The target is a STAS domain-containing protein.

Target sequence: MADALRWRQDDGALRLEGDLDRNTLLPLWQQREALLNDSSVLDVGQVARVDSSGLALLVHFYHQQEQRGKPLAIIGASDRLRTLIQLYNLSEIIPVRPAD

Starting minibinder sequence: SKRTQQIINNVKSLLAEVEEYFPEVTKKAGKAAMKAAEAGDPKKLIKKLQNVIDKIEEIVKDEKAKSLLELYLFLMKILLKLLKKQLQQ

The predicted pose of the binder on its target:
Amino acid sequence: MADALRWRQDDGALRLEGDLDRNTLLPLWQQREALLNDSSVLDVGQVARVDSSGLALLVHFYHQQEQRGKPLAIIGASDRLRTLIQLYNLSEIIPVRPAD
Amino acid sequence: SKRTQQIINNVKSLLAEVEEYFPEVTKKAGKAAMKAAEAGDPKKLIKKLQNVIDKIEEIVKDEKAKSLLELYLFLMKILLKLLKKQLQQ
């Protein structure tokens, strides 16, 4: 279950892989301070699924880093993630860059 | 308006999700908020949703499950702000 979300960090980018949802996100959430301290990019291009809790996590990460003056660029957003952002009326709150 | 109703629908979905995964957390406050959302009454929903937020804040001091509940709480607060903004226009 928790093995569905994985991540690695290199050159200021935190890169997620797998599912980002209520069943997978807790280890990432618990380690967020260390991971975000060293990252200016959050790459979600290898995220297969995202639910509302995963969306909440992404918005929280973005907001936290904005408050710290260390803008977080969220890149690789799938059509599904972008649709979820629109459904929640969050397009003006969390900017994301689409996957290629 | 369309935007107001869309935000109300998002609140309905979020309340239902919290009830599914945390069935004993909001109890009466959650039911009242859901009833206001189903009625499409944004003024009443603002009040009832604030009560749900307050109840969740009391609970999330305590556990691993509270970390997920904190994320739902964060999203609820955003939706509440959006709903208030719609009514002040």

All structures and binding outcomes described here come from computational prediction, and none has been measured experimentally.

The starting design is the first incumbent. The mutation p.Gln6Leu changes a glutamine in binder helix 1 that only grazes target Gln86, Leu87 and Asn89. The predicted effect is negative. Leucine retains just a faint contact with Asn89, suggesting that this largely polar edge offers a hydrophobic side chain little.

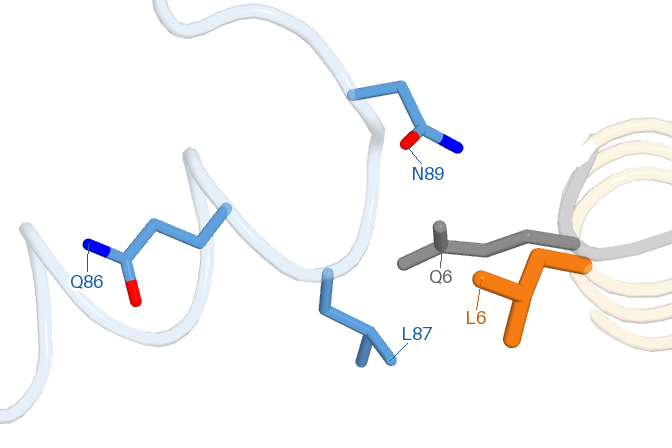
Binder p.Gln6Leu, with the old side chain in gray, the new one in orange, and target Gln86, Leu87 and Asn89 in blue. These views use one predicted model apiece and draw its polar contacts as dashes; a bond that most other predictions lack is treated as absent in the text.

In p.Tyr21Trp + p.Leu75Arg, helix 1 loses a tyrosine that rests against and hydrogen-bonds to target Arg22, and helix 4 loses a leucine lying on target Ala56 and Tyr88. The mutant severely underperforms in silico. It cannot be placed reliably on the target. A charge in a hydrophobic patch is a plausible cause, although the two effects cannot be separated.

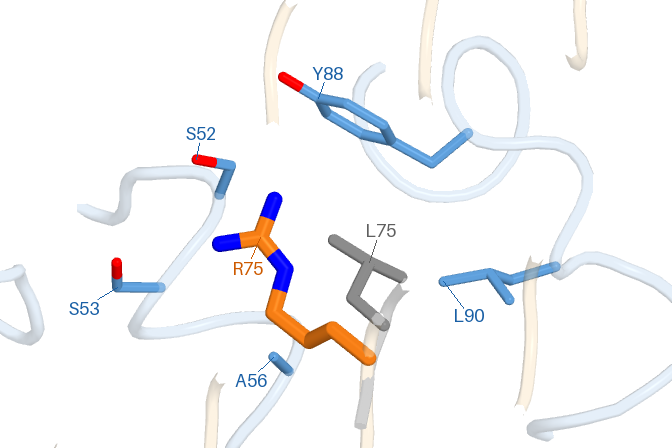
Binder p.Leu75Arg beside target Ala56, Tyr88 and Leu90.

The pair p.Glu17Tyr + p.Ser67Met replaces a helix 1 glutamate, salt-bridged to target Arg22 and hydrogen-bonded to Ser52, and a loop serine touching target Trp29. It is expected to reduce affinity greatly. No dependable complex emerges, and either lost charge pairing or crowding by methionine could be responsible.

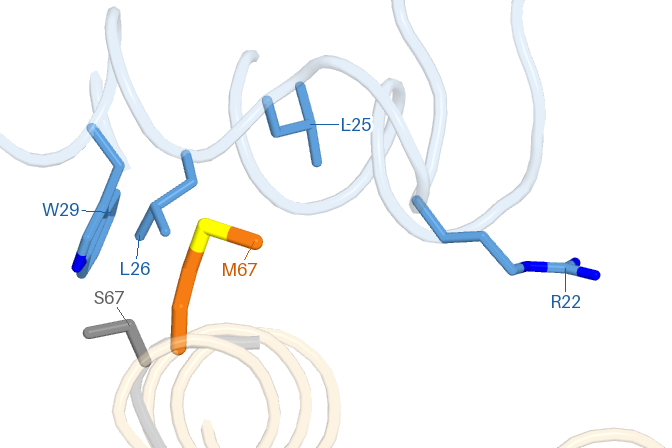
Binder p.Ser67Met near target Leu25, Leu26 and Trp29.

Binder Tyr72, in helix 4, hydrogen-bonds to target Arg22 and lies against Ser53. Shortening it with p.Tyr72Val has a negative predicted effect. Valine scarcely reaches Ser53. Binder Glu17 gains a hydrogen bond to that serine and binder Leu68 meets target Leu25, but these apparently cannot replace the ring and its hydroxyl.

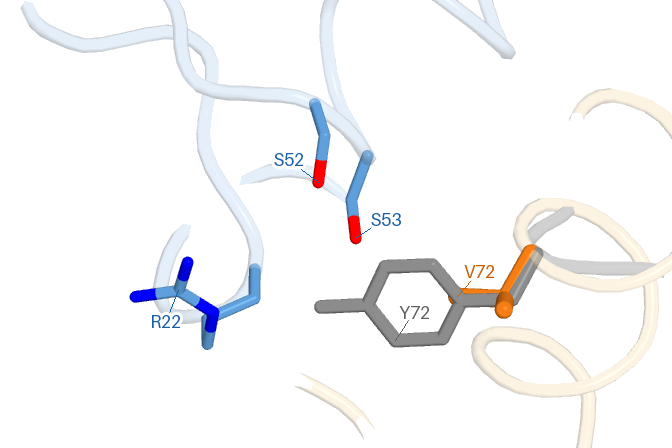
Binder p.Tyr72Val with target Arg22, Ser52 and Ser53.

The mutant p.Glu20Lys + p.Tyr72Phe removes only the hydroxyl from that tyrosine, while reversing a helix 1 charge that has no stable target contact. It underperforms in silico. Binder Lys20 stays unengaged, while Phe72 lacks the bond to target Arg22 and merely brushes Ser53. The hydroxyl probably matters, though the charge reversal may contribute.

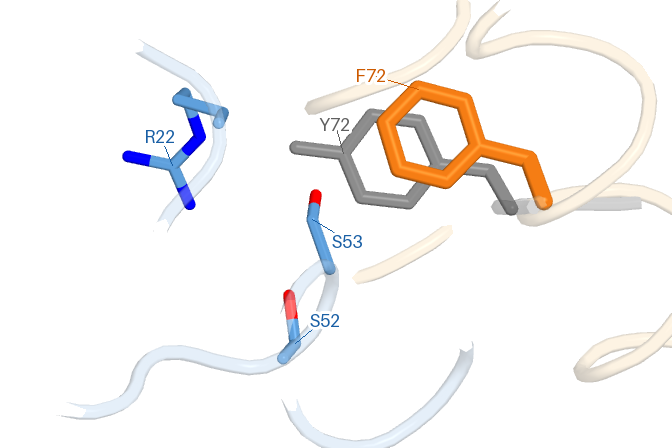
Binder p.Tyr72Phe with target Arg22, Ser52 and Ser53.

Two helix 4 leucines, touching target Arg22 and Asn89 respectively, change in p.Leu68Lys + p.Leu82Ile. Together the mutations are expected to reduce affinity. Lysine hydrogen-bonds to the Arg22 backbone, isoleucine still meets Asn89, and binder Ser67 and Glu70 gain interactions with target Trp29. These contacts do not explain the decline.

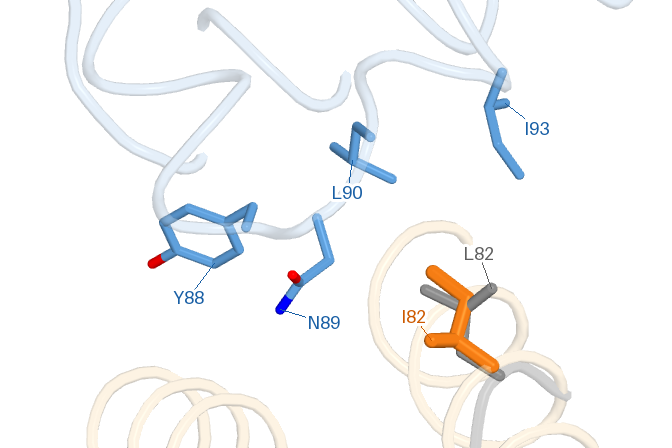
Binder p.Leu82Ile beside target Asn89, Leu90 and Ile93.

With p.Phe74Ile, a branched aliphatic side chain replaces a helix 4 ring that covers target Val59, His60 and His63. The predicted effect is neutral, and the mutation is not kept. Isoleucine sits against target Trp29 and His60. Binder Glu70 also leans on and hydrogen-bonds to Trp29, and binder Gln6 bonds to the target Leu87 backbone, so gains may offset the lost packing.

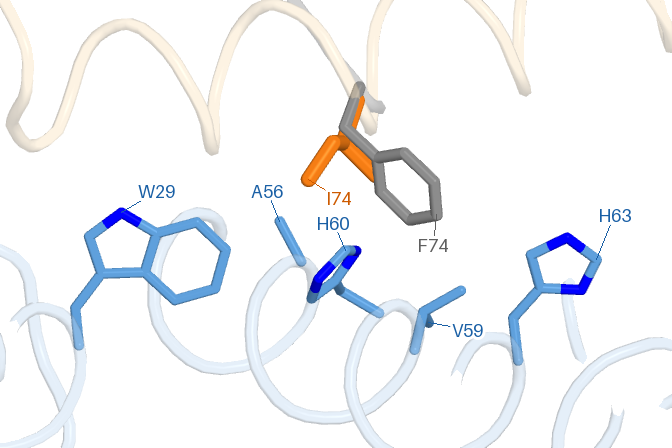
Binder p.Phe74Ile among target Trp29, Val59, His60 and His63.

In helix 1, p.Ile7Tyr + p.Tyr21Gln alters an isoleucine that skims target Asn89 and the tyrosine bonded to target Arg22. The mutant roughly matches the incumbent in silico and is set aside. Binder Tyr7 settles against Asn89 as binder Leu82 loses that contact, and Gln21 touches Arg22 without a hydrogen bond. That bond seems dispensable, at least in this pairing.

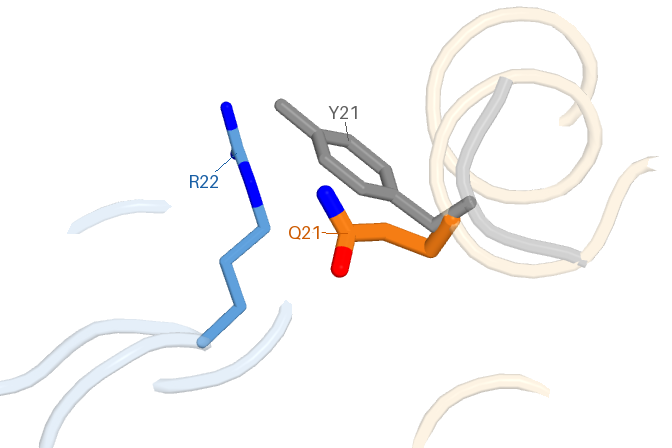
Binder p.Tyr21Gln next to target Arg22.

The mutation p.Ile46Ala trims a helix 3 residue with no persistent target contact. Affinity is expected to stay about the same, so the incumbent remains. Alanine makes no stable contact either, consistent with a position outside the interface.

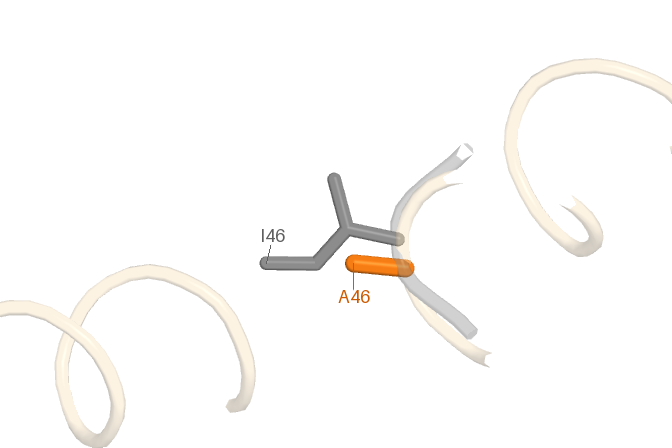
Binder p.Ile46Ala, with no target residue near enough to draw.

A smaller hydrophobic residue enters helix 4 with p.Leu75Val, where leucine contacts target Ala56 and Tyr88. The predicted effect is negative. Valine keeps Ala56 but loses Tyr88, which suggests that this position needs reach as well as hydrophobicity.

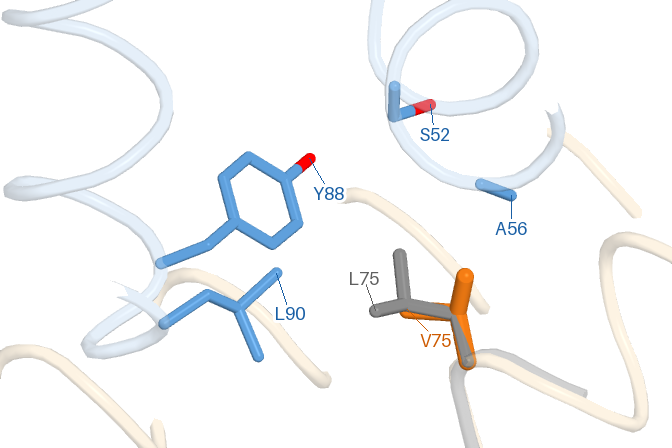
Binder p.Leu75Val beside target Ala56 and Tyr88.

Binder Asn10, in helix 1, hydrogen-bonds to the backbone of target Leu87 and rests on Tyr88. The mutant p.Asn10Phe underperforms in silico. Its ring meets target Tyr88 and Leu90 but cannot form the backbone bond. Although binder Leu71 gains target His60, binder Leu75 and Leu79 lose Tyr88, and the salt bridge from Glu17 to target Arg22 breaks. The added bulk may shift the whole interface.

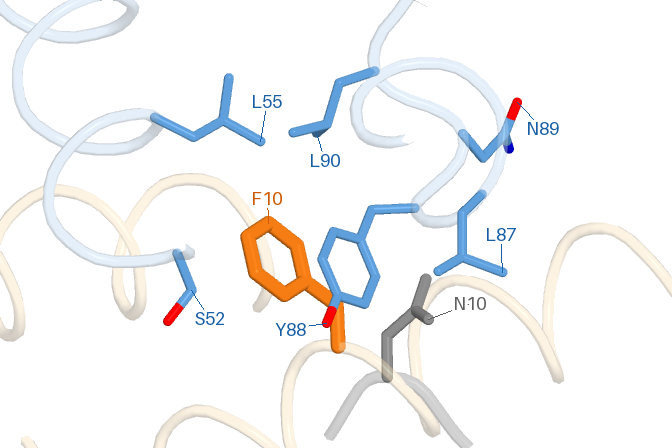
Binder p.Asn10Phe near target Leu87, Tyr88 and Leu90.

The mutation p.Leu79Arg replaces a helix 4 leucine lying against target Tyr88. It is expected to reduce affinity sharply. Arginine still touches Tyr88, but binder Asn10 loses its hold on target Leu87 and Tyr88. Binder Glu17 trades its salt bridge with target Arg22 for contacts with Tyr88, while binder Leu68 gains target Leu25. The new charge appears to disrupt the polar anchors.

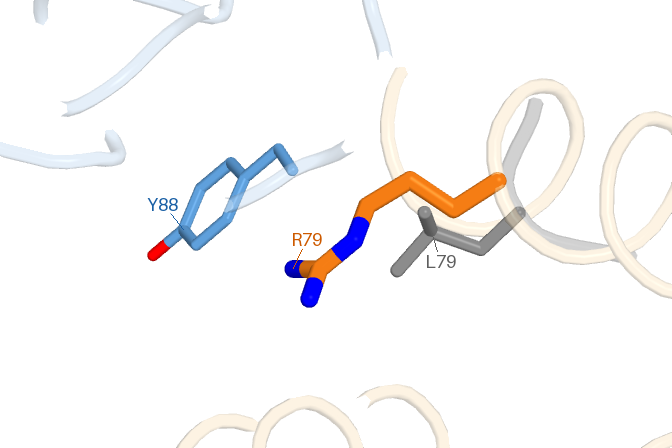
Binder p.Leu79Arg next to target Tyr88.

In p.Lys64Leu + p.Ile78Arg, a loop lysine without lasting target contact changes alongside a helix 4 isoleucine that lightly touches target Val59, Leu90 and Ile93. The predicted effect is strongly negative. The binding geometry becomes uncertain, perhaps because arginine is costly to bury among those nonpolar residues, although the loop mutation cannot be excluded.

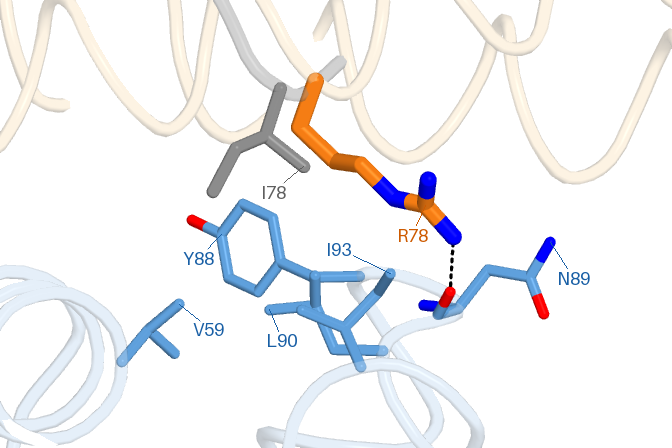
Binder p.Ile78Arg near target Val59, Leu90 and Ile93.

The combination p.Gln6Arg + p.Tyr72Phe revisits the glutamine bordering target Gln86, Leu87 and Asn89 and the helix 4 tyrosine bonded to target Arg22. In silico it underperforms by a wide margin. Binder Arg6 hydrogen-bonds to Asn89, while Phe72 only grazes target Ser52 and Ser53. The missing hydroxyl is again suspect, and the steeper decline than with p.Glu20Lys + p.Tyr72Phe hints that Arg6 adds a cost.

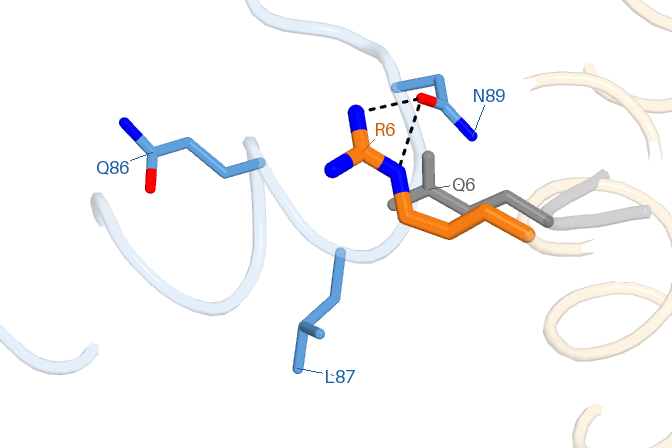
Binder p.Gln6Arg with target Gln86, Leu87 and Asn89.

With p.Tyr21Lys + p.Leu71Gly, the helix 1 tyrosine at target Arg22 changes together with a helix 4 leucine nestled among target Leu25, Trp29, Ala56 and Leu57. A large reduction in affinity is expected. The complex is too uncertain to assign contacts. Glycine would vacate the hydrophobic pocket and could weaken the helix, while lysine might repel Arg22.

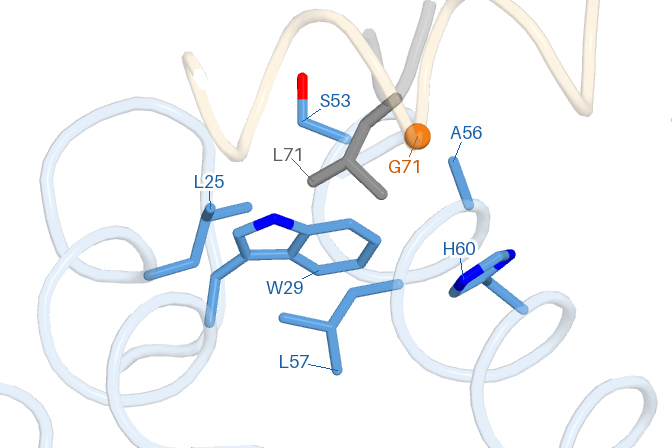
Binder p.Leu71Gly among target Leu25, Trp29, Ala56 and Leu57.

In helix 1, p.Asn10Trp replaces the asparagine that hydrogen-bonds to the target Leu87 backbone and lies against Tyr88. Its predicted effect is negative, and it is discarded. Tryptophan meets target Tyr88 and Leu90 without the backbone bond, while binder Leu75 and Leu79 lose Tyr88 and binder Leu82 loses target Asn89. Like phenylalanine at this position, it seems to displace its neighbors.

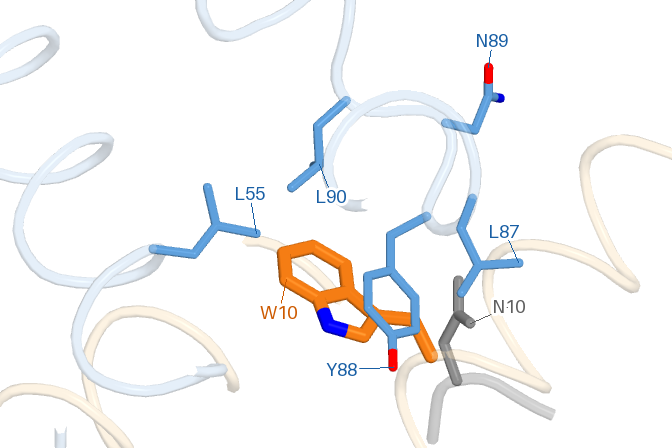
Binder p.Asn10Trp near target Leu87, Tyr88 and Leu90.

The mutation p.Ser67Gly removes the loop side chain that rests on target Trp29. This mutant far outperforms the starting design in silico and becomes the incumbent. Glycine only brushes target Leu26 and Trp29, while binder Glu70 gains a hydrogen bond to Trp29. That bond also appears in the neutral p.Phe74Ile mutant, so extra room or backbone freedom just before helix 4 probably contributes.

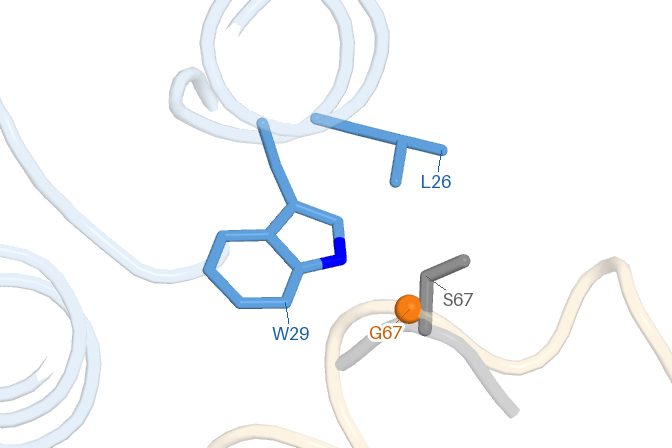
Binder p.Ser67Gly beside target Leu26 and Trp29.

On the incumbent carrying p.Ser67Gly, p.Phe74Ile + p.Ile78Val puts smaller residues in place of the helix 4 ring on target Val59, His60 and His63 and the isoleucine skimming target Val59, Leu90 and Ile93. The pair is expected to enhance affinity and is kept. Binder Ile74 meets target Trp29 and His60, binder Val78 preserves the light contacts, and binder Leu75 loses target Ala56. Smaller side chains may seat the helix better, but neither mutation is tested alone on this background.

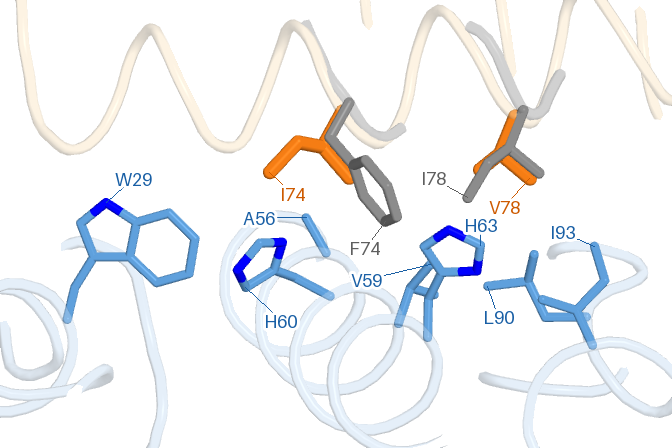
Binder p.Phe74Ile + p.Ile78Val with target Trp29, Val59, His60, Leu90 and Ile93.

The best design overall carries p.Ser67Gly + p.Phe74Ile + p.Ile78Val and far outperforms the start in silico, with a confidently predicted interface.

Final sequence: SKRTQQIINNVKSLLAEVEEYFPEVTKKAGKAAMKAAEAGDPKKLIKKLQNVIDKIEEIVKDEKAKGLLELYLILMKVLLKLLKKQLQQ

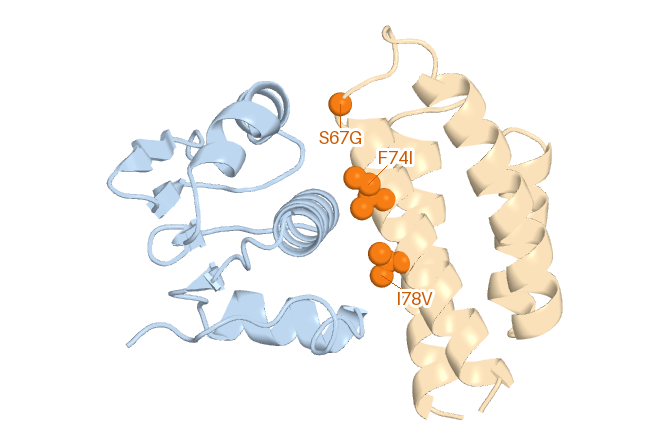
The final complex, with the target in pale blue, the binder in pale orange and the side chains that differ from the start as orange spheres.

The predictions favor a binder with a hydrophobic face on helix 4. Binder Leu71 fills the pocket of target Leu25, Trp29, Ala56 and Leu57, binder Ile74 lies against target Trp29 and His60, binder Leu75 reaches target Tyr88, and binder Leu82 meets target Asn89 and Ile93. Polar anchors surround this face. Target Arg22 pairs with an acid at binder position 17 and a tyrosine hydroxyl at 72, the target Leu87 backbone with amides at binder positions 6 and 10, and target Trp29 and Arg32 with binder Glu70.

Within the binder, the predictions also favor glycine at 67 and, alongside it, compact branched residues at 74 and 78. They disfavor large aromatics at 10, leucine at 6, replacement of Tyr72, a shorter side chain at 75 and arginine at 79. Arginine at 75 or 78 and glycine at 71 also look unfavorable, although that evidence comes only from double mutants.